Researcher: How does the starting nanobody sit on its target, a bacterial Rieske domain-containing protein?

Target: MERDVRVGVGAVPDGGALVVPVDAELTLAVFRLGERFYAVDNACPHKGGPLAEGAVEGTVVTCPWHGFTVDLGTGRCPRNPWLRVRTFAVAREDDTLRIVIPTGP

Starting nanobody: QVQLVESGGGLVQPGGSLRLSCAASGSTSKLYLMGWYRQAPGEQRESVASMTINGVTSYADSVKGRFTISRDNAKNTVALQMNSLKPEDTAVYYCHAAEMEGHRLTNYWGQGTQVTVSS

Here is the predicted structure of the unmutated complex.
């Protein structure tokens, strides 16, 4: 089962992120890096800090709470390889981003 | 603190339509997310559709193309237009709303309204 989330391209600041609550338990961070878009769980895997507020360099975001780094494309945390952030595929359809969220295992 | 009141449920034939409405009231006026969940007997509650205050929508795949969510931000109301209803859509439908404070959501739930699609 999947969820289909639609976000306007113009709502995502270039070089930054848009915070998108999806349901009672999931809030996305949707990043724009030029013509590339990334969607990840906004909760940093360390202590739940807001990844959308983190500084981005390349495809890596630094969580503002404790400096954890997360690669936006893979969801991997290089300094803590046993931790991972959920990532979600983003497709651009004209001026709309389509983000698909799996709802099961 | 926030109260949600649903309306519009009922009995309908397969292929029919219903429109659910939900109004939020209380001391909180900044509901970032509003949406609908449903729960059939013996099943877990599932998210059906949601919409942020900025118009970002989300739909469960099972209802996409048949259900349409809309909001009136000034009145803090959310509606769900349900078309092409199937017996599998039979459930109690719950209005959901969330305030976002920093990085956390505070969730509110309605009491539910029954939708029955008779075969």
């Amino acid at each position: 089962m999947e969820r289909d989330v639609r976000v306007g391209v113009g709502a995502v600041p270039d070089g930054g992120a848009l915070v998108v609550p999806v349901d009672a338990e999931l809030t996305l961070a949707v990043f724009r890096l030029g013509e590339r878009f990334y969607a990840v769980d906004n909760a940093c895997p360390h202590k739940g800090g807001p990844l959308a507020e983190g500084a981005v360099e390349g495809t890596v975001v630094t969580c503002p709470w404790h400096g954890f780094t997360v690669d936006l494309g893979t969801g991997r945390c290089p300094r803590n390889p046993w931790l991972r952030v959920r990532t979600f595929a983003v497709a651009r359809e004209d001026d709309t981003l389509r983000i698909v969220i799996p709802t099961g295992p | 603190q926030v109260q949600l009141v649903e309306s519009g449920g009922g009995l309908v034939q397969p292929g029919g339509s219903l429109r659910l409405s939900c109004a939020a009231s209380g001391s909180t006026s900044k509901l970032y997310l509003m949406g609908w969940y449903r729960q059939a007997p013996g099943e877990q509650r599932e998210s059906v559709a949601s919409m942020t205050i900025n118009g970002v929508t989300s739909y469960a795949d099972s209802v996409k193309g048949r259900f349409t969510i809309s909001r009136d931000n000034a009145k803090n109301t959310v509606a769900l237009q349900m078309n092409s209803l199937k017996p599998e859509d039979t459930a109690v439908y719950y209005c959901h709303a969330a305030e976002m404070e920093g990085h956390r959501l505070t969730n509110y739930w309605g009491q539910g309204t029954q939708v029955t699609v008779s075969s």

Modeller: Its CDR2 lies along the target's first strand, with Thr57, Tyr59 and framework Asp61 pairing backbone to backbone with target Arg6, Asp4 and Glu2. CDR1 and CDR3 meet target Pro21, while CDR3 and framework residues surround target Ala24. Numbering is sequential along each chain. All structures and effects here are computed, and none is confirmed by experiment.

Researcher: What comes of giving the nanobody phenylalanine in place of Tyr32, glycine in place of Ser58 and lysine in place of Tyr59?

Modeller: This step is predicted to impair binding. In CDR1, Tyr32 rests against target Pro21; in CDR2, Ser58 hydrogen-bonds to target Arg3 and Tyr59 pairs with target Asp4. Glycine might loosen that strand, but the variant has no reliable pose. The starting design remains the incumbent, the best so far.

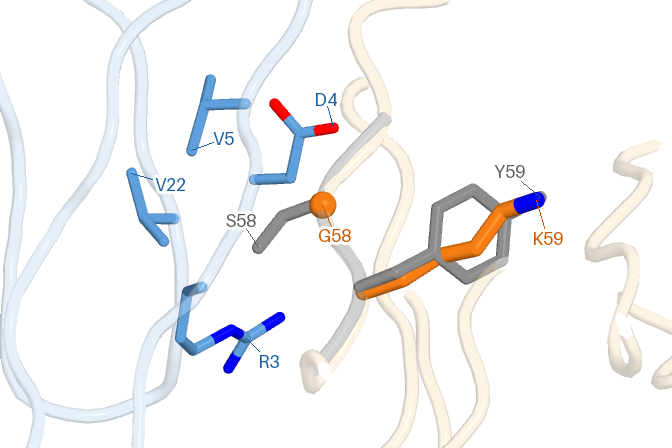
Glycine in place of Ser58 and lysine in place of Tyr59, overlaid on the earlier pose, with old side chains gray, new ones orange and target Arg3, Asp4, Val5 and Val22 blue. The close-ups each come from a single predicted structure, whose polar contacts are dashed; the discussion ignores those that don't recur across predictions.

Researcher: And aspartate in place of Tyr32, serine in place of Ile53 and isoleucine in place of Met100?

Modeller: The predicted effect is positive, and all three carry forward. Asp32 only grazes target Pro21, while Ile100 in CDR3 keeps methionine's contact with Pro21 but loses target Val19. Position 53 in CDR2 has no steady contact either way, though neighboring Thr52 now meets Pro21. Packing around the proline may fit better, but no mutation earns individual credit.

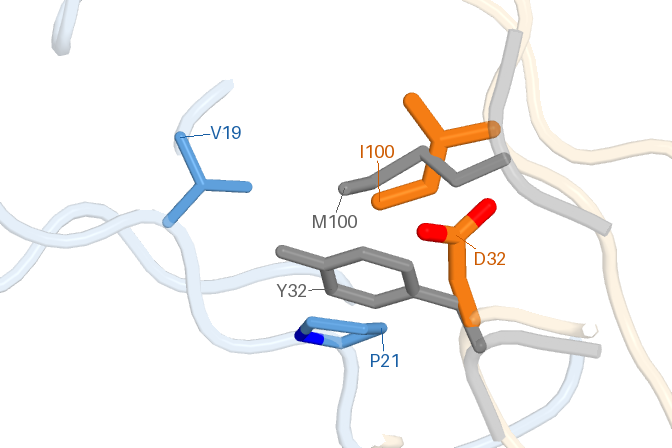
Isoleucine in place of Met100 and aspartate in place of Tyr32, with target Val19 and Pro21.

Researcher: What about tyrosine in place of Asn107, in CDR3?

Modeller: It is predicted to impair binding severely. Asn107 touches target Ala24 and hydrogen-bonds to its backbone. Tyrosine leaves no dependable pose, perhaps because its ring cannot fit where the short amide does.

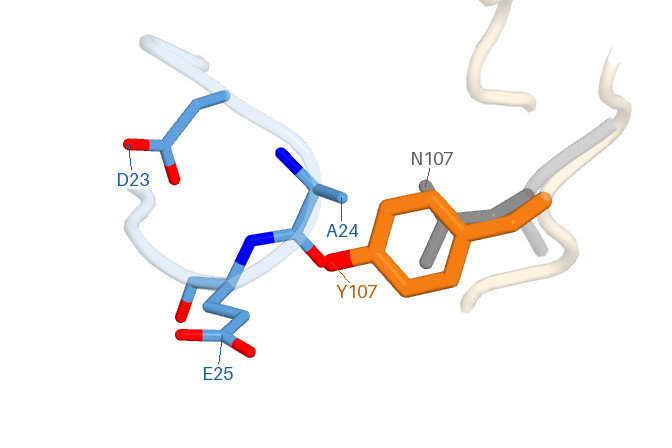
Tyrosine in place of Asn107, overlaid on the earlier pose beside target Asp23, Ala24 and Glu25.

Researcher: And asparagine in place of Gly102, in the same loop?

Modeller: That is predicted to improve binding and joins the incumbent. Neither residue steadily touches the target, so contacts do not explain the gain. Replacing flexible glycine might restrain the loop.

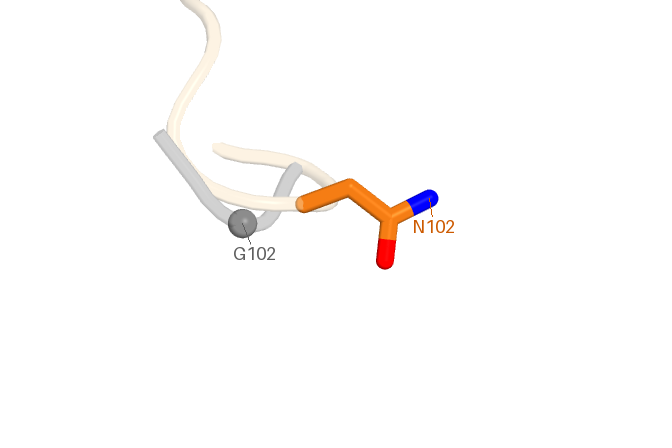
Asparagine in place of Gly102, with no target residue close enough to draw.

Researcher: How about glutamate in place of Asp32, isoleucine in place of Thr57 and asparagine in place of Ser58?

Modeller: The predicted effect is strongly negative. In the incumbent, Asp32 brushes target Pro21, Thr57 pairs with target Arg6 and Ser58 bonds to target Arg3. The variant cannot be placed confidently. Disturbed CDR2 pairing is plausible, but the mutations cannot be separated.

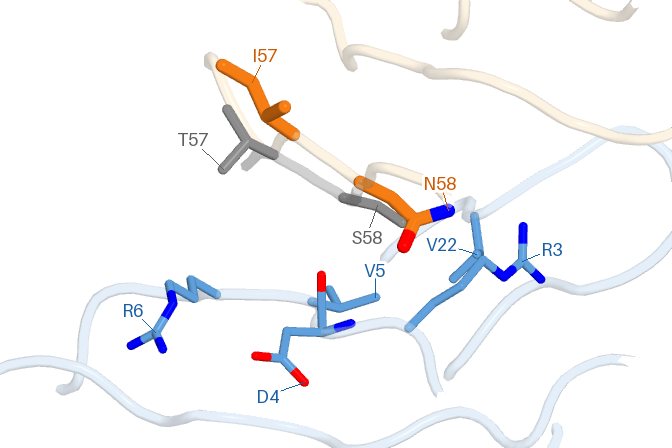
Asparagine in place of Ser58 and isoleucine in place of Thr57, with target Arg3 through Arg6.

Researcher: What follows from methionine in place of Leu33 and methionine in place of Ile100?

Modeller: Together they are predicted to impair binding greatly. Leu33 in CDR1 lies against target Pro21, Val22 and Asp23, and Ile100 also meets Pro21. No credible pose remains. Flexible methionines may fit this surface less snugly than branched side chains.

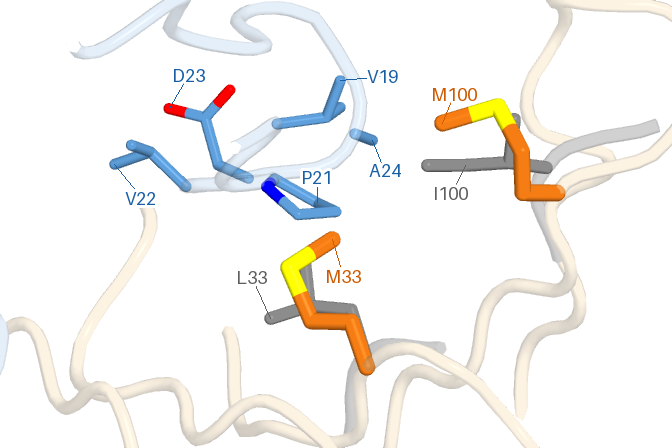
Methionine in place of both Leu33 and Ile100, with target Val19 and Pro21 through Ala24.

Researcher: And tyrosine in place of Val56, in CDR2?

Modeller: Here the predicted effect is negative. Valine sits against target Val20, whereas tyrosine reaches target Val7, Ala11 and Leu18 instead. The new partners are hydrophobic too, but apparently do not make up for the compact fit at Val20.

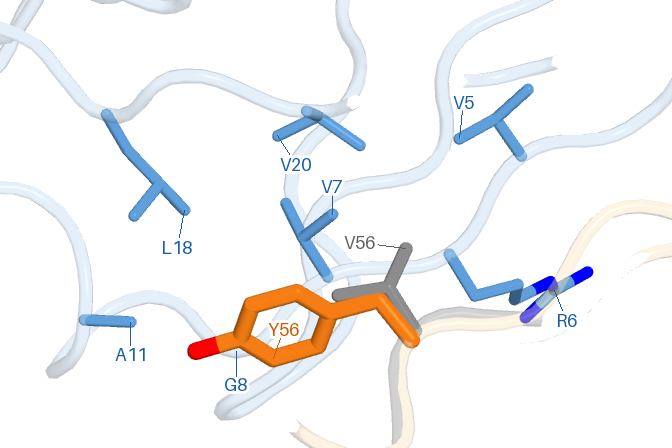
Tyrosine in place of Val56, with target Val7, Ala11, Leu18 and Val20.

Researcher: What does glycine in place of Thr28 do?

Modeller: Predicted binding is essentially unchanged, so the incumbent stays. That fits a CDR1 position where neither residue makes lasting contact with the target.

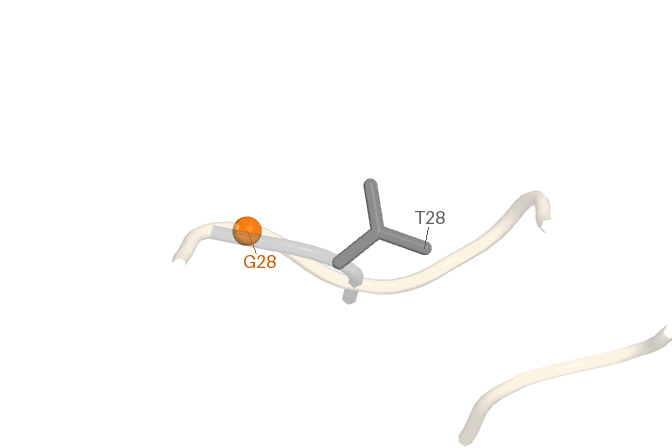
Glycine in place of Thr28, with the old binder overlaid on the new pose and no target residue near enough to draw.

Researcher: And phenylalanine in place of Leu33, with lysine in place of Ser50?

Modeller: This pair is predicted to impair binding sharply. Leu33 covers target Pro21 through Asp23, and Ser50 in CDR2 hydrogen-bonds to the backbone of target Val22. The variant has no trustworthy pose; two larger side chains may crowd the same stretch.

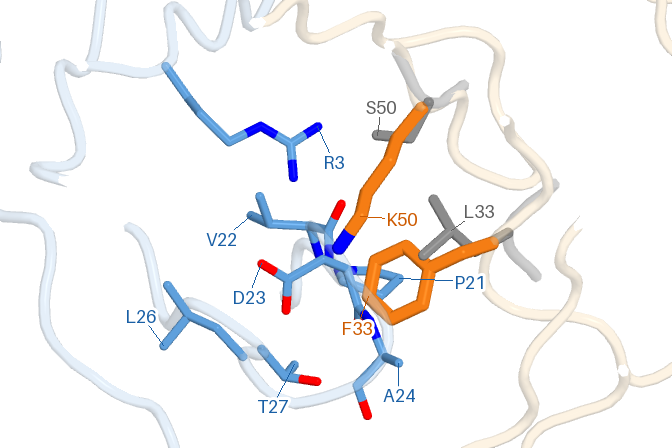
Phenylalanine in place of Leu33 and lysine in place of Ser50, overlaid on the earlier pose near target Arg3 and Pro21 through Ala24.

Researcher: What about tyrosine in place of Ser50?

Modeller: The predicted effect is large and negative. Serine's bond to target Val22 puts it close to the target backbone, where an aromatic ring probably lacks room. With tyrosine, the nanobody's placement becomes uncertain.

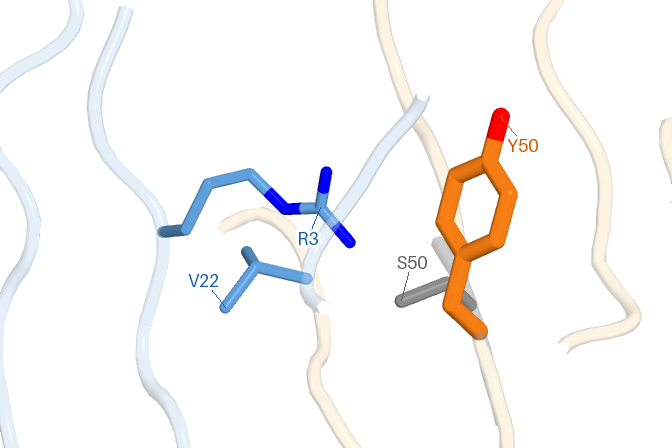
Tyrosine in place of Ser50, with target Arg3 and Val22.

Researcher: How do phenylalanine in place of Leu33, valine in place of Thr52 and isoleucine in place of Thr57 fare?

Modeller: They are predicted to impair binding severely. Leu33 and Thr52 share target Pro21, while Thr57 pairs with target Arg6. The mutations add bulk and remove two hydroxyls, but without a reliable pose the cause is unresolved.

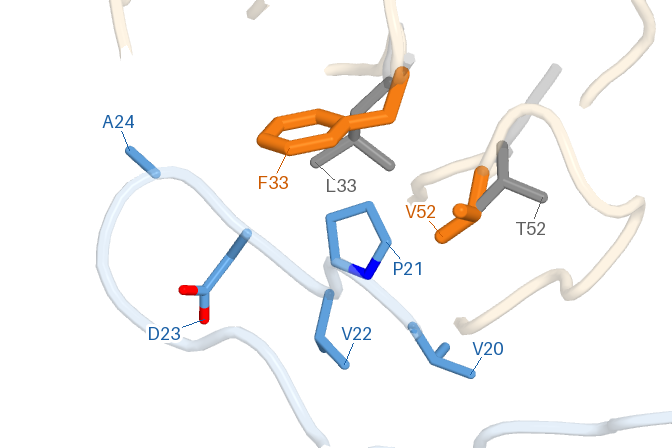
Phenylalanine in place of Leu33 and valine in place of Thr52, overlaid on the earlier pose beside target Val20 through Ala24.

Researcher: And lysine in place of both Leu33 and His96?

Modeller: A strongly negative effect is predicted. Leu33 and CDR3's His96 together cover target Pro21 through Ala24, and the variant finds no convincing pose. Partly burying two charges may cost more than the target's nearby acidic residues repay.

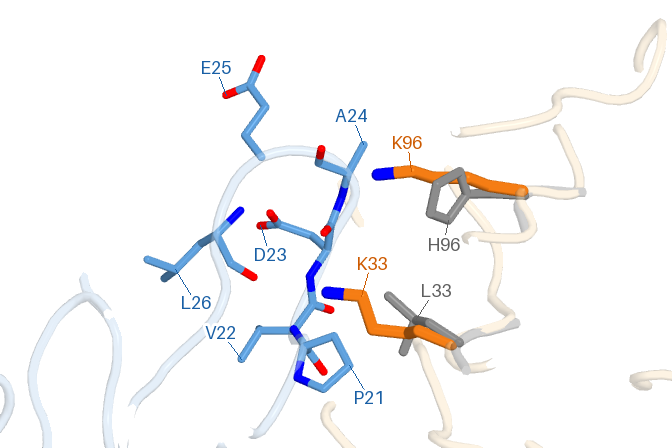
Lysine in place of both Leu33 and His96, overlaid on the earlier pose beside target Pro21 through Leu26.

Researcher: What happens with leucine in place of Ser50?

Modeller: It is predicted to impair binding, though less than tyrosine does. Leucine touches target Asp23 instead of bonding to the backbone of target Val22. This again suggests a site suited to a small residue.

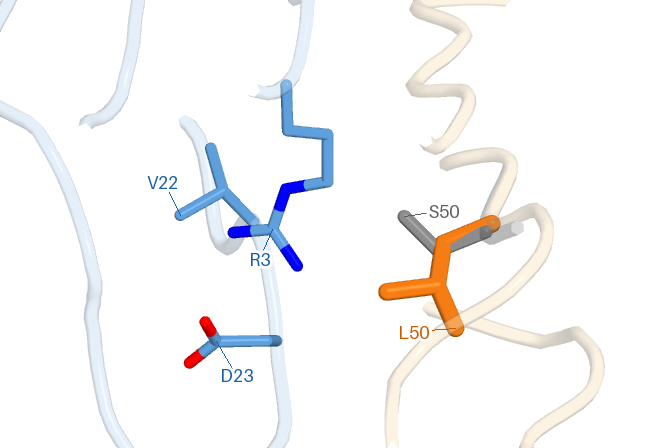
Leucine in place of Ser50, with target Arg3, Val22 and Asp23.

Researcher: And isoleucine in place of both Asp32 and His103?

Modeller: This step is predicted to impair binding greatly. Ile32 meets target Pro21 more fully than aspartate does. In CDR3, the incumbent's His103 touches target Pro50 and hydrogen-bonds to target Glu53; isoleucine lies against target Gly49, Pro50 and Trp65 without that bond. Elsewhere, nanobody Ser47 gains a hydrogen bond to target Arg3 and Ser58 meets target Val5, while Ile100 leaves Pro21. The added packing may not offset these losses.

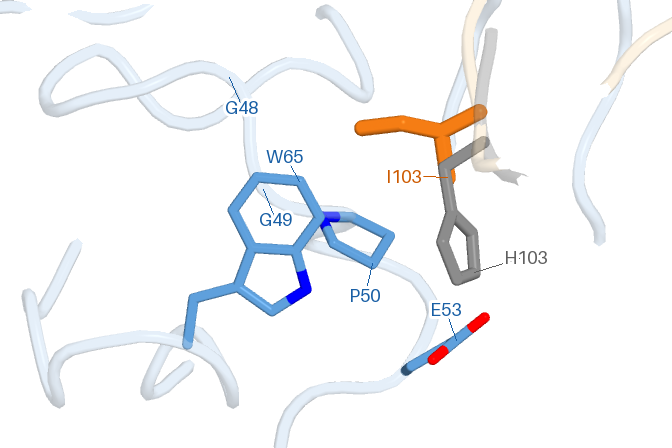
Isoleucine in place of His103, with target Gly49, Pro50, Glu53 and Trp65.

Researcher: What about tryptophan in place of Ser50, valine in place of Tyr59 and aspartate in place of Asn107?

Modeller: Their predicted effect is strongly negative. The original residues hydrogen-bond to the target backbone at Val22, Asp4 and Ala24, respectively, and no dependable pose survives. Tryptophan may be too bulky, and aspartate lacks asparagine's side-chain hydrogen-bond donor, but neither cause is isolated.

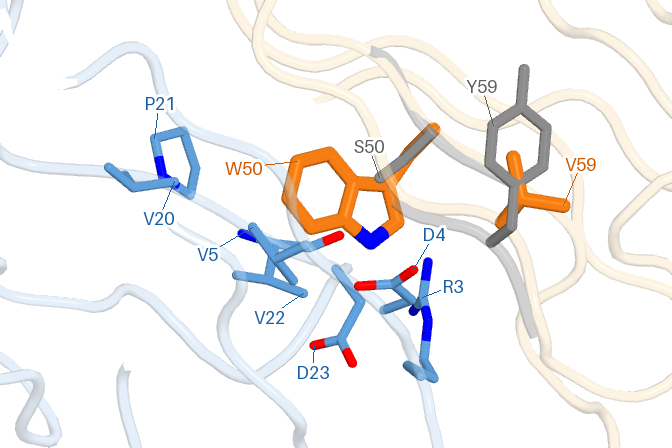
Tryptophan in place of Ser50 and valine in place of Tyr59, overlaid on the earlier pose near target Arg3, Asp4 and Val22.

Researcher: And glycine in place of Leu33, with leucine in place of Ser58?

Modeller: These are predicted to impair binding sharply. Glycine removes the side chain covering target Pro21 through Asp23, and leucine removes the hydroxyl at target Arg3. With the pose uncertain, either could contribute.

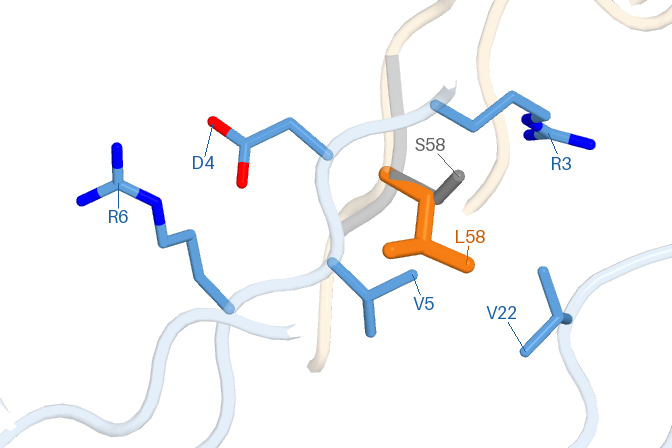
Leucine in place of Ser58, overlaid on the earlier pose beside target Arg3, Val5 and Val22.

Researcher: How about valine in place of both Glu101 and Thr106?

Modeller: The predicted effect is positive, and both enter the incumbent. Neither CDR3 position has steady target contact before or after, and Ile100 loses its contact with target Pro21, so the contacts offer no explanation. Removing a negative charge might help near an acidic target surface.

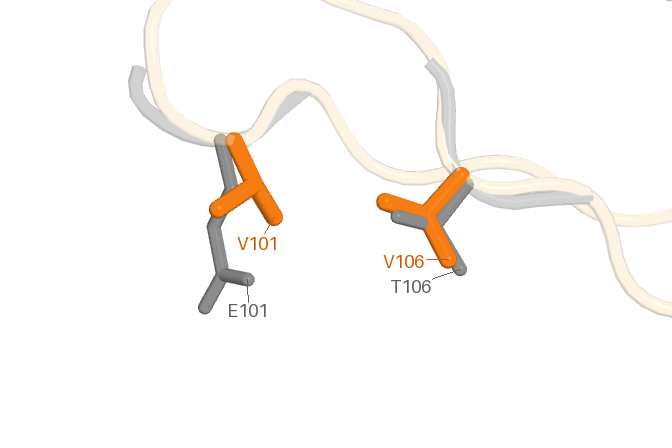
Valine in place of both Glu101 and Thr106, with no target residue close enough to draw.

Researcher: And isoleucine in place of Ser58?

Modeller: This mutation is predicted to improve binding and is kept. It trades the hydrogen bond to target Arg3 for packing against target Val5 and Val22, a hydrophobic patch that plausibly suits isoleucine. Elsewhere, nanobody Ile100 regains target Pro21 and Leu105 meets target Glu25, while Ser50 loses its bond to Val22.

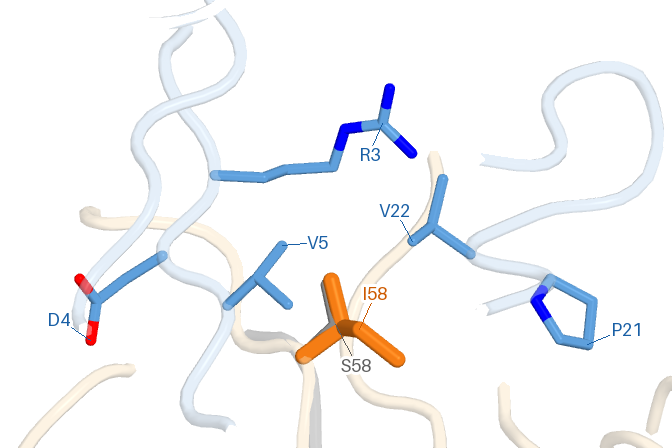
Isoleucine in place of Ser58, with target Arg3, Val5 and Val22.

Researcher: Which design is best overall?

Modeller: The resulting incumbent, predicted to bind far better than the start. It carries Asp32, Ser53, Ile58, Ile100, Val101, Asn102 and Val106.

Final nanobody: QVQLVESGGGLVQPGGSLRLSCAASGSTSKLDLMGWYRQAPGEQRESVASMTSNGVTIYADSVKGRFTISRDNAKNTVALQMNSLKPEDTAVYYCHAAEIVNHRLVNYWGQGTQVTVSS

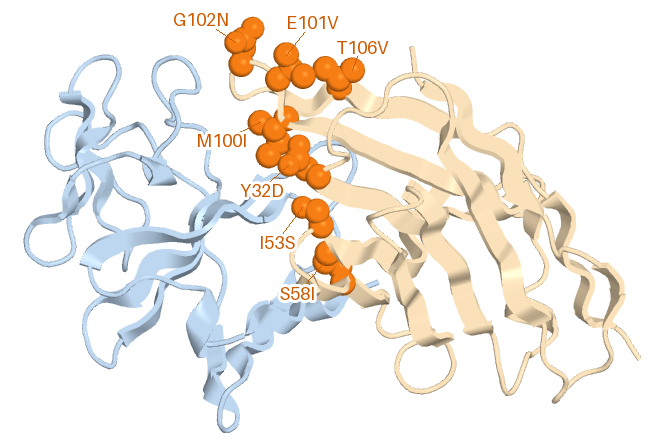
The whole final complex, with the target pale blue, the nanobody pale orange and side chains that differ from the start as orange spheres.

Researcher: What does this target want from a binder?

Modeller: The predictions favor backbone pairing from nanobody Thr57, Tyr59 and Asp61 to the target's N-terminal stretch, with a salt bridge from Lys64 to target Asp4. They favor branched hydrophobic side chains alongside: Val56 at target Val7 and Val20, Ile58 at target Val5 and Val22, and Leu33 and Ile100, joined by Thr52, at target Pro21. Around target Ala24, the modelled interface keeps hydrogen-bonding side chains at nanobody Tyr37 and Asn107 and rings at His96 and Trp109, while His103 reaches target Pro50 and Trp65.

They disfavor tyrosine at nanobody positions 56 and 107, and larger residues at 50, where size seems to matter more than the hydrogen bond the final design lacks. Every step replacing Leu33 is predicted to impair binding, though always alongside other mutations. Such combinations call for caution: position 58 changes in several losing steps, yet isoleucine there on its own is predicted to improve binding.